The target is the TrpR-like protein YerC/YecD from Bacillota, or possibly one domain of it.

Target sequence: MKKELHHSGSEAFYETVLKLKDADECRHFFEDICSAHELRTIEQRFQLLYLLTCGNSYSEIEAETGASSATISRASRQLNNSHCGIAGIIARSAK

The binder is a nanobody, numbered sequentially along its chain rather than by an antibody scheme.

Starting sequence: QVQLQESGGGLVQPGGSLRLSCAASGTTRPLPQLGWYRQAPGKERELVASIILNGVANYAESVEGRFTISRDNVKNTLYLQMNSLKPEDTAMYYCRDEFRGSWGQGTQVTVSS

Backbone model:
């Protein structure tokens, strides 16, 4: 029996995220619901995916982030997942 | 710290062309994503175009087909070729390092007869 990954509250979470007005509000929101460790982990993964999406080399990413080549390689495999939409999001404008 | 300096703004007649440049200094590494934004008096700053290191570009609907963003990764320089300019394109144009969130000081473009 497979476990349900989406519950009745899951849609409200994503819809609430879409209501965030700016980076400060977004930061406070995630600080409220994440531990400091959780948030750092999410931010680090995002940084790797961002740089890979833009076409940076592994050596450039290592220099920027301090991540090992093994860590970067795992992020690269995640980027190639059919559900990864980060390239489209990064292309959008900042306000 | 990356510093961005725009140039190439000026006064041009409707239908004319202009080429903006943005020189990036303070780094030897290629910038992951660069963008051009504009702000007309009394309006919010809006994206005009962006380009990532591998050359994939994105454009605002209002400028697509008229403007071309490009970059020279050796010179670390961003360009915006603006053709078929309209009075509505009048604004202060800004260069942005999208990854780090830093801005240039802007260059004025005025389209007027």
């Amino acid at each position: 029996m497979k476990k349900e990954l989406h519950h009745s509250g899951s849609e409200a979470f994503y819809e609430t995220v879409l209501k965030l007005k700016d980076a400060d509000e977004c930061r406070h929101f995630f600080e409220d619901i994440c531990s400091a460790h959780e948030l750092r982990t999410i931010e680090q993964r995002f940084q790797l995916l961002y740089l890979l999406t833009c076409g940076n080399s592994y050596s450039e990413i290592e220099a920027e982030t301090g991540a090992s080549s093994a860590t970067i390689s795992r992020a690269s495999r995640q980027l190639n997942n059919s559900h990864c939409g980060i390239a489209g999001i990064i292309a959008r404008s900042a306000k | 710290q990356v510093q961005l300096q725009e140039s190439g703004g000026g006064l041009v007649q409707p239908g004319g062309s202009l080429r903006l440049s943005c020189a990036a200094s303070g780094t030897t590494r290629p910038l992951p994503q660069l963008g051009w934004y504009r702000q007309a008096p009394g309006k919010e700053r809006e994206l005009v175009a962006s380009i990532i290191l591998n050359g994939v570009a994105n454009y605002a609907e209002s400028v697509e087909g008229r403007f071309t963003i490009s970059r020279d990764n050796v010179k670390n320089t961003l360009y915006l070729q603006m053709n078929s300019l309209k009075p509505e394109d009048t604004a202060m144009y800004y260069c942005r390092d999208e990854f780090r969130g830093s801005w240039g000081q802007g260059t004025q473009v005025t389209v007027s007869s």

The site on the target combines helical residues, including Gln47, Tyr50, Leu51, Cys54, Glu60, Glu64 and Ala91, with loop residues such as Asn56 and Ser93. The nanobody meets it with its CDR loops and framework Leu47. Nothing here was assayed: all structures and effects on binding are a model's predictions. Each variant is compared with the parent sequence, the best design up to that point.

What does p.Pro32Ala do in the binder's CDR1?

Result: It is predicted to impair binding severely. The proline ring lies against the target's Leu51, Cys54 and Asn56, whereas the alanine variant cannot be placed reliably. Alanine offers less nonpolar surface and frees the backbone, and either could matter.

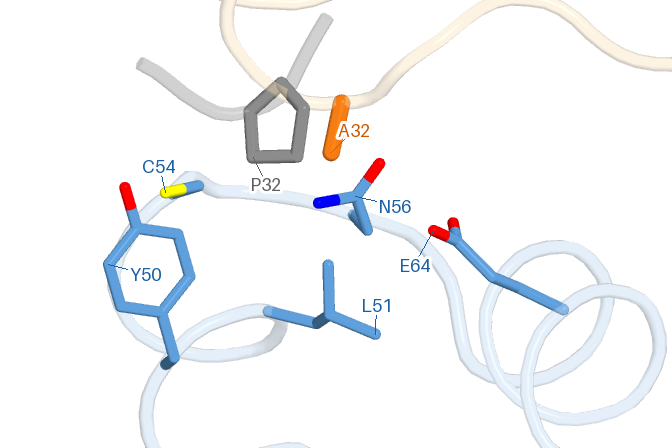
Close-up of p.Pro32Ala with the old side chain in gray, the new one in orange, and target Tyr50, Leu51, Cys54, Asn56 and Glu64 in blue. Here and below, any dashes link polar atoms that lie close in one sampled model; a bond that most other predictions lack is treated as absent in the text.

How does p.Phe99Leu fare in CDR3?

Result: This edit is predicted to impair binding greatly. The phenylalanine touches target Gln47, Tyr50, Leu51 and Glu64; with leucine, no dependable binding arrangement emerges. Leucine is also hydrophobic, but probably cannot cover what a broad, flat ring does.

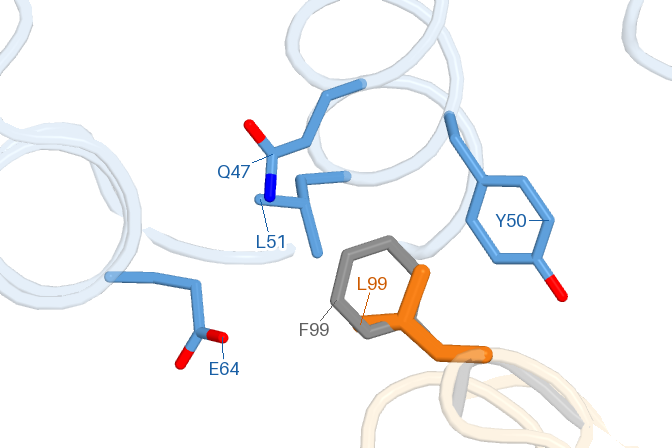
The p.Phe99Leu variant overlaid on the parent's pose, with target Gln47, Tyr50, Leu51 and Glu64.

What follows from p.Leu53Gly in CDR2?

Result: A large impairment of binding is predicted. The binder's Leu53 rests against target Asn56 and makes a main-chain hydrogen bond with the main chain of Cys54. The variant's position is uncertain. Glycine could still form that bond, so lost side-chain contact or a looser loop may be responsible.

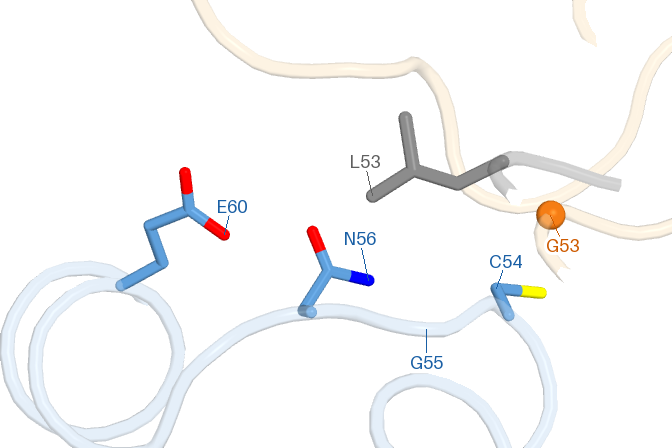
The p.Leu53Gly edit near target Cys54, Gly55, Asn56 and Glu60.

And p.Arg96Leu, at the base of CDR3?

Result: The edit is predicted to impair binding sharply. Arg96 has no consistent contact with the target in this parent, yet the variant finds no convincing placement. The contacts do not explain this; the arginine may support its own loop.

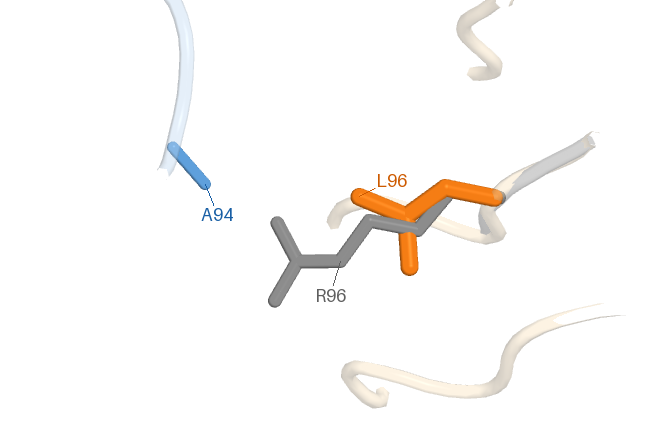
The p.Arg96Leu variant overlaid on the parent's pose, with target Ala94.

Back in CDR2, what does p.Leu53Asp bring?

Result: It is predicted to impair binding heavily, leaving the complex poorly defined. A carboxylate replaces the nonpolar group beside target Asn56. With target Glu60 nearby, charge repulsion might add to the loss of leucine's fit.

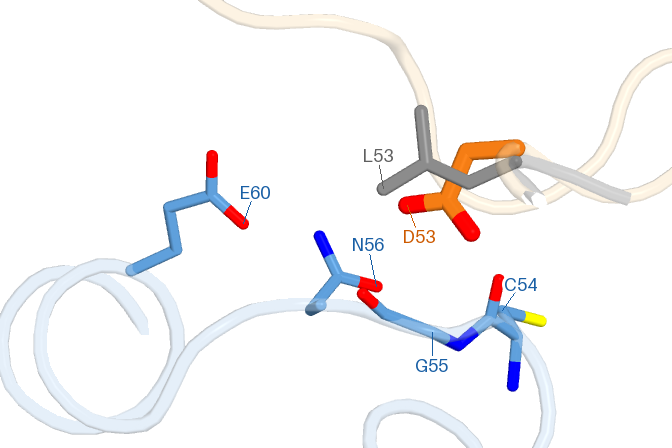
The p.Leu53Asp variant overlaid on the parent's pose, with target Cys54, Gly55, Asn56 and Glu60.

What happens with p.Gln33Phe in CDR1?

Result: The variant is predicted to impair binding by a wide margin and has no trustworthy placement. The glutamine hydrogen-bonds to target Tyr50. A phenylalanine side chain cannot, which plausibly accounts for the loss.

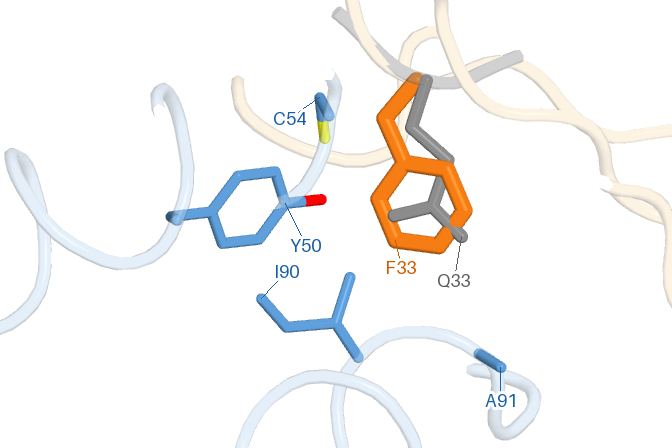
The p.Gln33Phe variant overlaid on the parent's pose, with target Tyr50, Cys54, Ile90 and Ala91.

One position earlier, what about p.Pro32Ile?

Result: This is predicted to impair binding severely. Nothing dependable replaces proline's contacts with target Leu51, Cys54 and Asn56. Isoleucine has ample nonpolar surface, so a shortage of it is unlikely to be the whole explanation at this position.

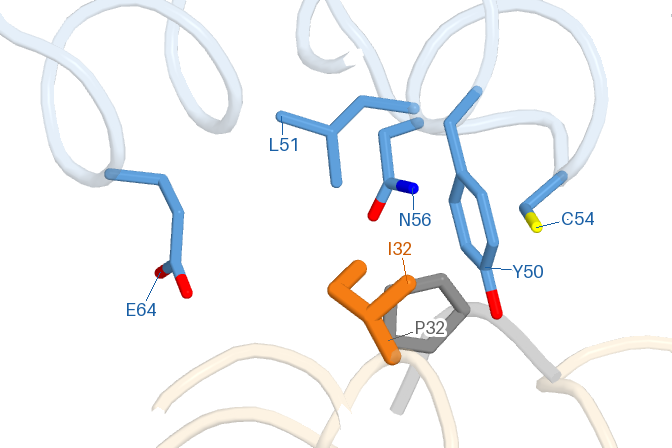
The p.Pro32Ile edit near target Tyr50, Leu51, Cys54, Asn56 and Glu64.

How does p.Pro32Leu compare with the parent?

Result: It too is predicted to impair binding greatly, with the nanobody's position unresolved. Leucine branches farther from the backbone than isoleucine, but neither closes a ring onto it. That constraint may be what presents CDR1 to target Leu51 and Cys54.

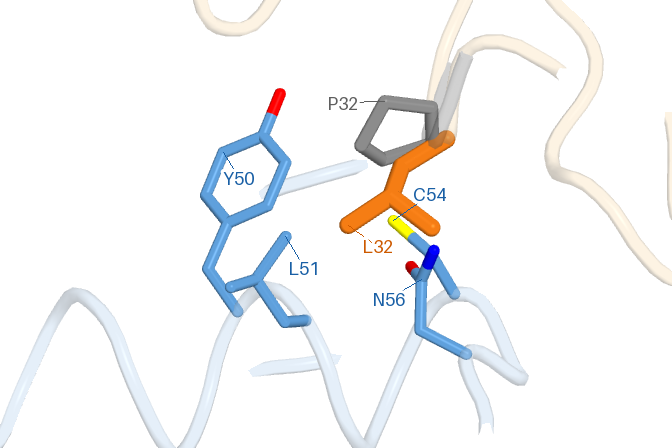
The p.Pro32Leu variant overlaid on the parent's pose, with target Tyr50, Leu51, Cys54 and Asn56.

What is the effect of p.Gln33Ile?

Result: Binding is predicted to be strongly impaired, and no reliable complex forms in the model. Like phenylalanine, isoleucine lacks a polar group to continue the hydrogen bond to target Tyr50. Their shapes differ, which points to the missing polarity as the shared cause.

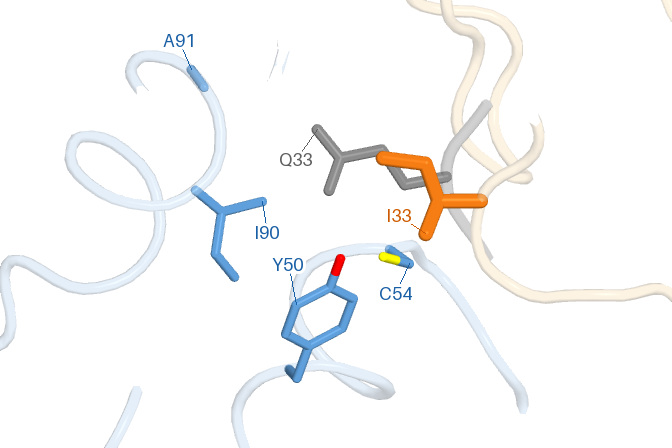
The p.Gln33Ile variant overlaid on the parent's pose, with target Tyr50, Cys54, Ile90 and Ala91.

Where does p.Leu53Tyr take the design?

Result: It is predicted to impair binding drastically. With the placement in doubt, neither the contact with target Asn56 nor the main-chain bond to Cys54 is assured. Tiny, charged and aromatic replacements all fare poorly, suggesting that leucine's size and shape suit this spot.

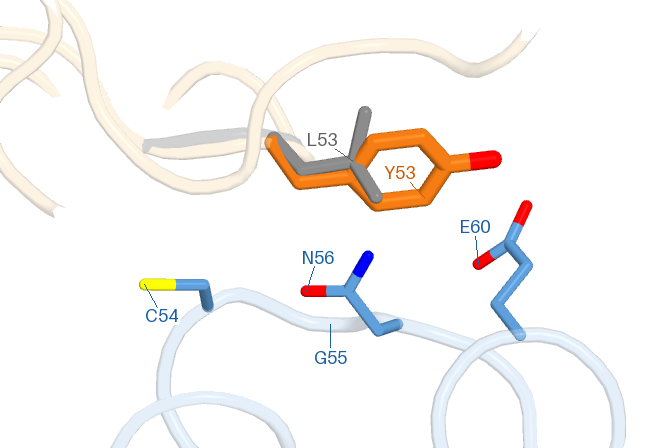
The p.Leu53Tyr variant overlaid on the parent's pose, with target Cys54, Gly55, Asn56 and Glu60.

Farther along CDR2, what does p.Ala57Pro do?

Result: It is predicted to leave binding about unchanged. Neither residue consistently reaches the target, and the backbone apparently tolerates proline here. The parent sequence keeps alanine.

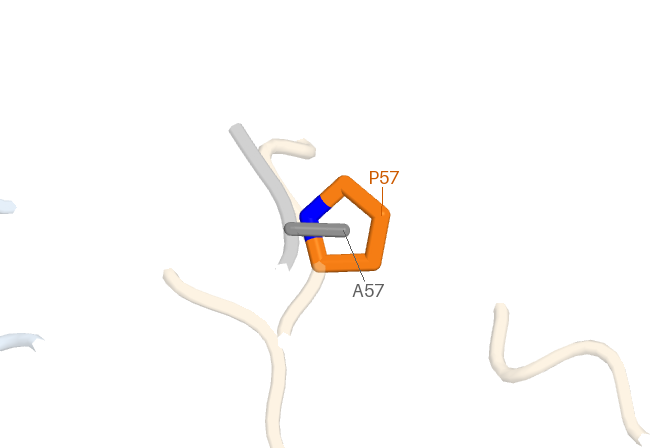
The p.Ala57Pro edit, with no target residue close enough to be drawn.

What comes of p.Gln33His in CDR1?

Result: The edit is predicted to improve binding. Histidine keeps the hydrogen bond to target Tyr50 and also presses against Tyr50 and Ile90. Its ring seems to add close packing while retaining the polarity that phenylalanine and isoleucine lack. His33 joins the parent sequence.

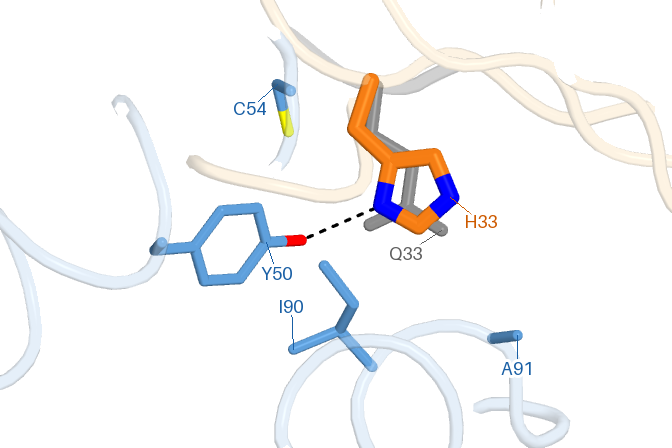
The p.Gln33His edit near target Tyr50, Cys54, Ile90 and Ala91.

With His33 next door, how does p.Pro32Val fare?

Result: It is predicted to impair binding severely. In this parent, proline touches target Leu51 and Cys54; the valine variant has no settled position. Valine is close to proline in size, which strengthens the inference that the ring itself matters.

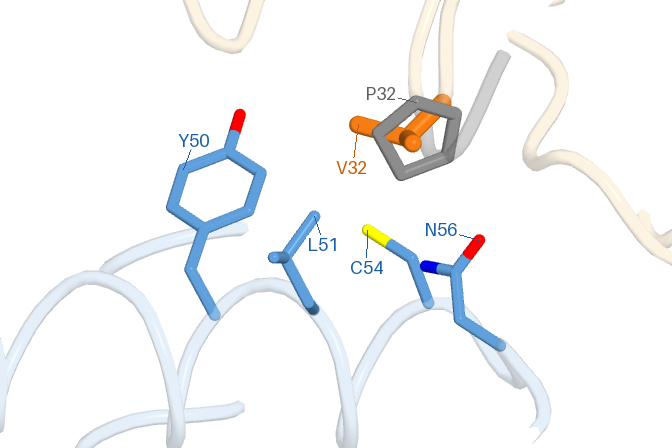
The p.Pro32Val edit near target Tyr50, Leu51, Cys54 and Asn56.

What does p.Ile52Phe do in CDR2?

Result: This variant is predicted to improve binding. Isoleucine reaches only target Cys54, while phenylalanine also meets Thr53, Ala87 and Ile90, apparently filling a largely nonpolar patch. Elsewhere, binder Pro32 regains contact with target Asn56, and binder Asn54 now touches target Cys54 more closely and hydrogen-bonds to the backbone of Thr53. Phe52 is carried into the parent sequence.

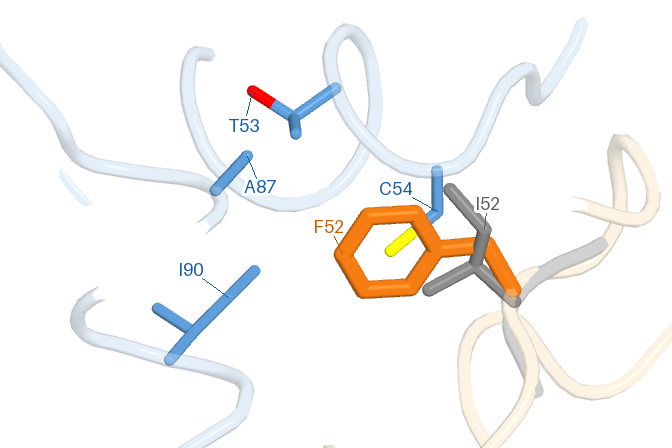
The p.Ile52Phe edit near target Thr53, Cys54, Ala87 and Ile90.

What does p.Phe99Leu do now that His33 and Phe52 are present?

Result: It is predicted to impair binding, though less severely than before. Leucine keeps contact with target Tyr50 but gives up Gln47, Leu51 and Glu64. Binder Pro30 loses target Glu60, and binder Arg96 loses the contact it has by now made with Ala94. Binder Asn54 drops its bond to Thr53 and gains contact with Gly55. The updated parent seems to cushion the edit, but the ring is still preferred.

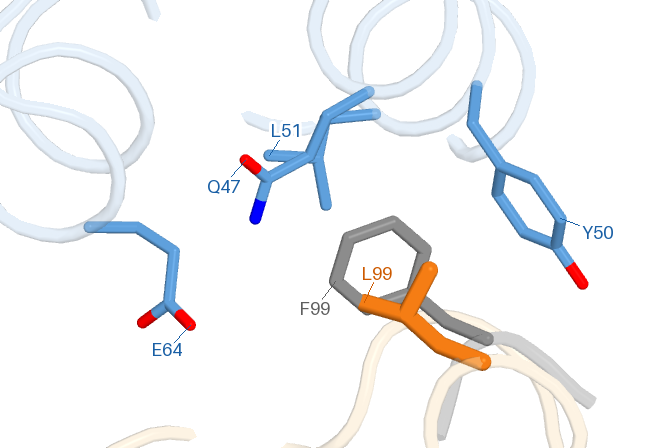
The p.Phe99Leu edit near target Gln47, Tyr50, Leu51 and Glu64.

What about the adjacent CDR3 edit, p.Arg100His?

Result: Binding is predicted to stay much the same. Arginine's salt bridge with target Glu64 becomes a hydrogen bond from histidine, so a polar partner may suffice without a full charge. The parent sequence retains arginine.

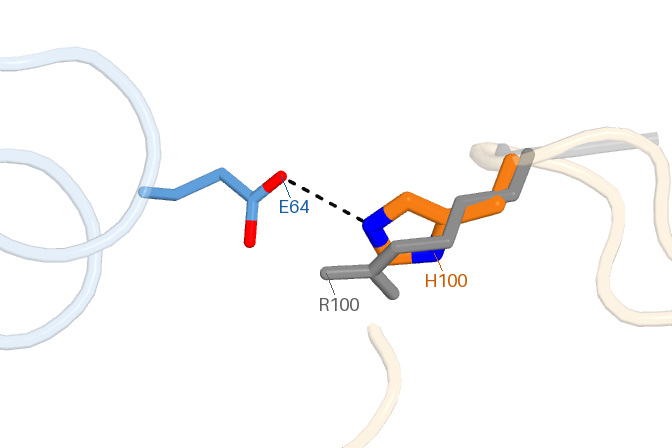
The p.Arg100His edit beside target Glu64.

And how does p.Phe99Glu turn out?

Result: It is predicted to impair binding greatly, and the nanobody can no longer be positioned with confidence. Glutamate removes the ring lying against target Gln47, Tyr50, Leu51 and Glu64. It would also bring negative charge near Glu64, which may explain why it does worse than leucine in the same parent.

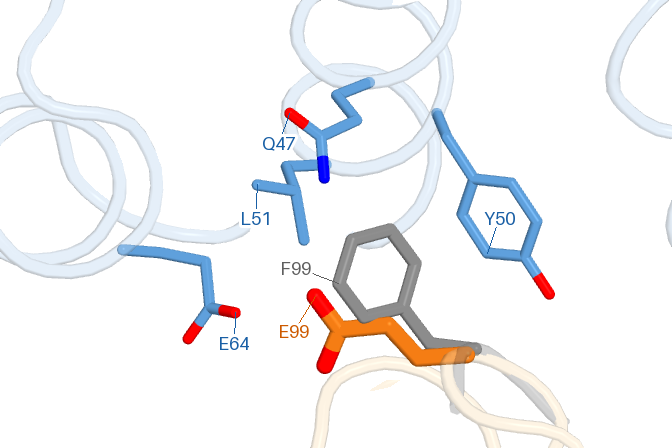
The p.Phe99Glu variant overlaid on the parent's pose, with target Gln47, Tyr50, Leu51 and Glu64.

The best design overall is p.Gln33His + p.Ile52Phe. It is predicted to improve binding greatly over the start, and its interface is modelled with confidence.

Final sequence: QVQLQESGGGLVQPGGSLRLSCAASGTTRPLPHLGWYRQAPGKERELVASIFLNGVANYAESVEGRFTISRDNVKNTLYLQMNSLKPEDTAMYYCRDEFRGSWGQGTQVTVSS

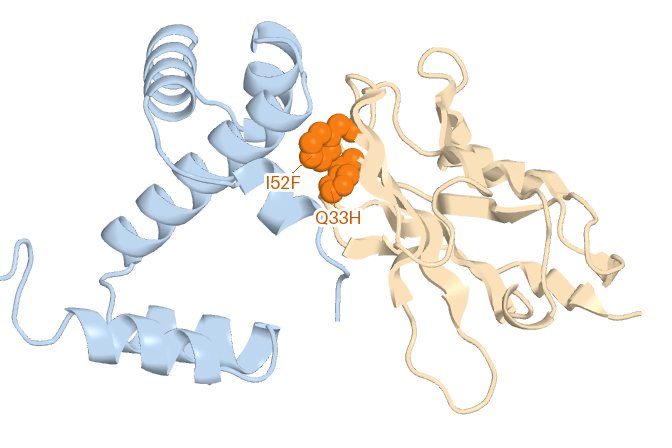
The whole final complex, with the target in pale blue, the binder in pale orange and the side chains that differ from the start as orange spheres.

So what does this target want from a binder? The predictions favor close coverage of the target surface around Tyr50, Leu51 and Cys54. On the binder, that means proline at 32, a ring able to hydrogen-bond at 33, leucine at 53, and phenylalanine at both 52 and 99. His33 and Phe52 extend that coverage to target Ile90, while the backbones of binder Leu53 and Asn54 bond to target Cys54.

Around this core, target Glu64 pairs with binder Arg29 and Arg100, and histidine serves about equally at 100. Binder Tyr37 and Leu47, untested like Arg29, engage target Ala94 and Ser93 respectively.

The predictions argue against swapping Pro32 for other aliphatic residues, putting purely nonpolar side chains at 33, placing glycine, aspartate or tyrosine at 53, and trading the ring at 99 for leucine or, especially, glutamate. They also favor keeping Arg96, a reminder that a residue with little direct contact may still matter.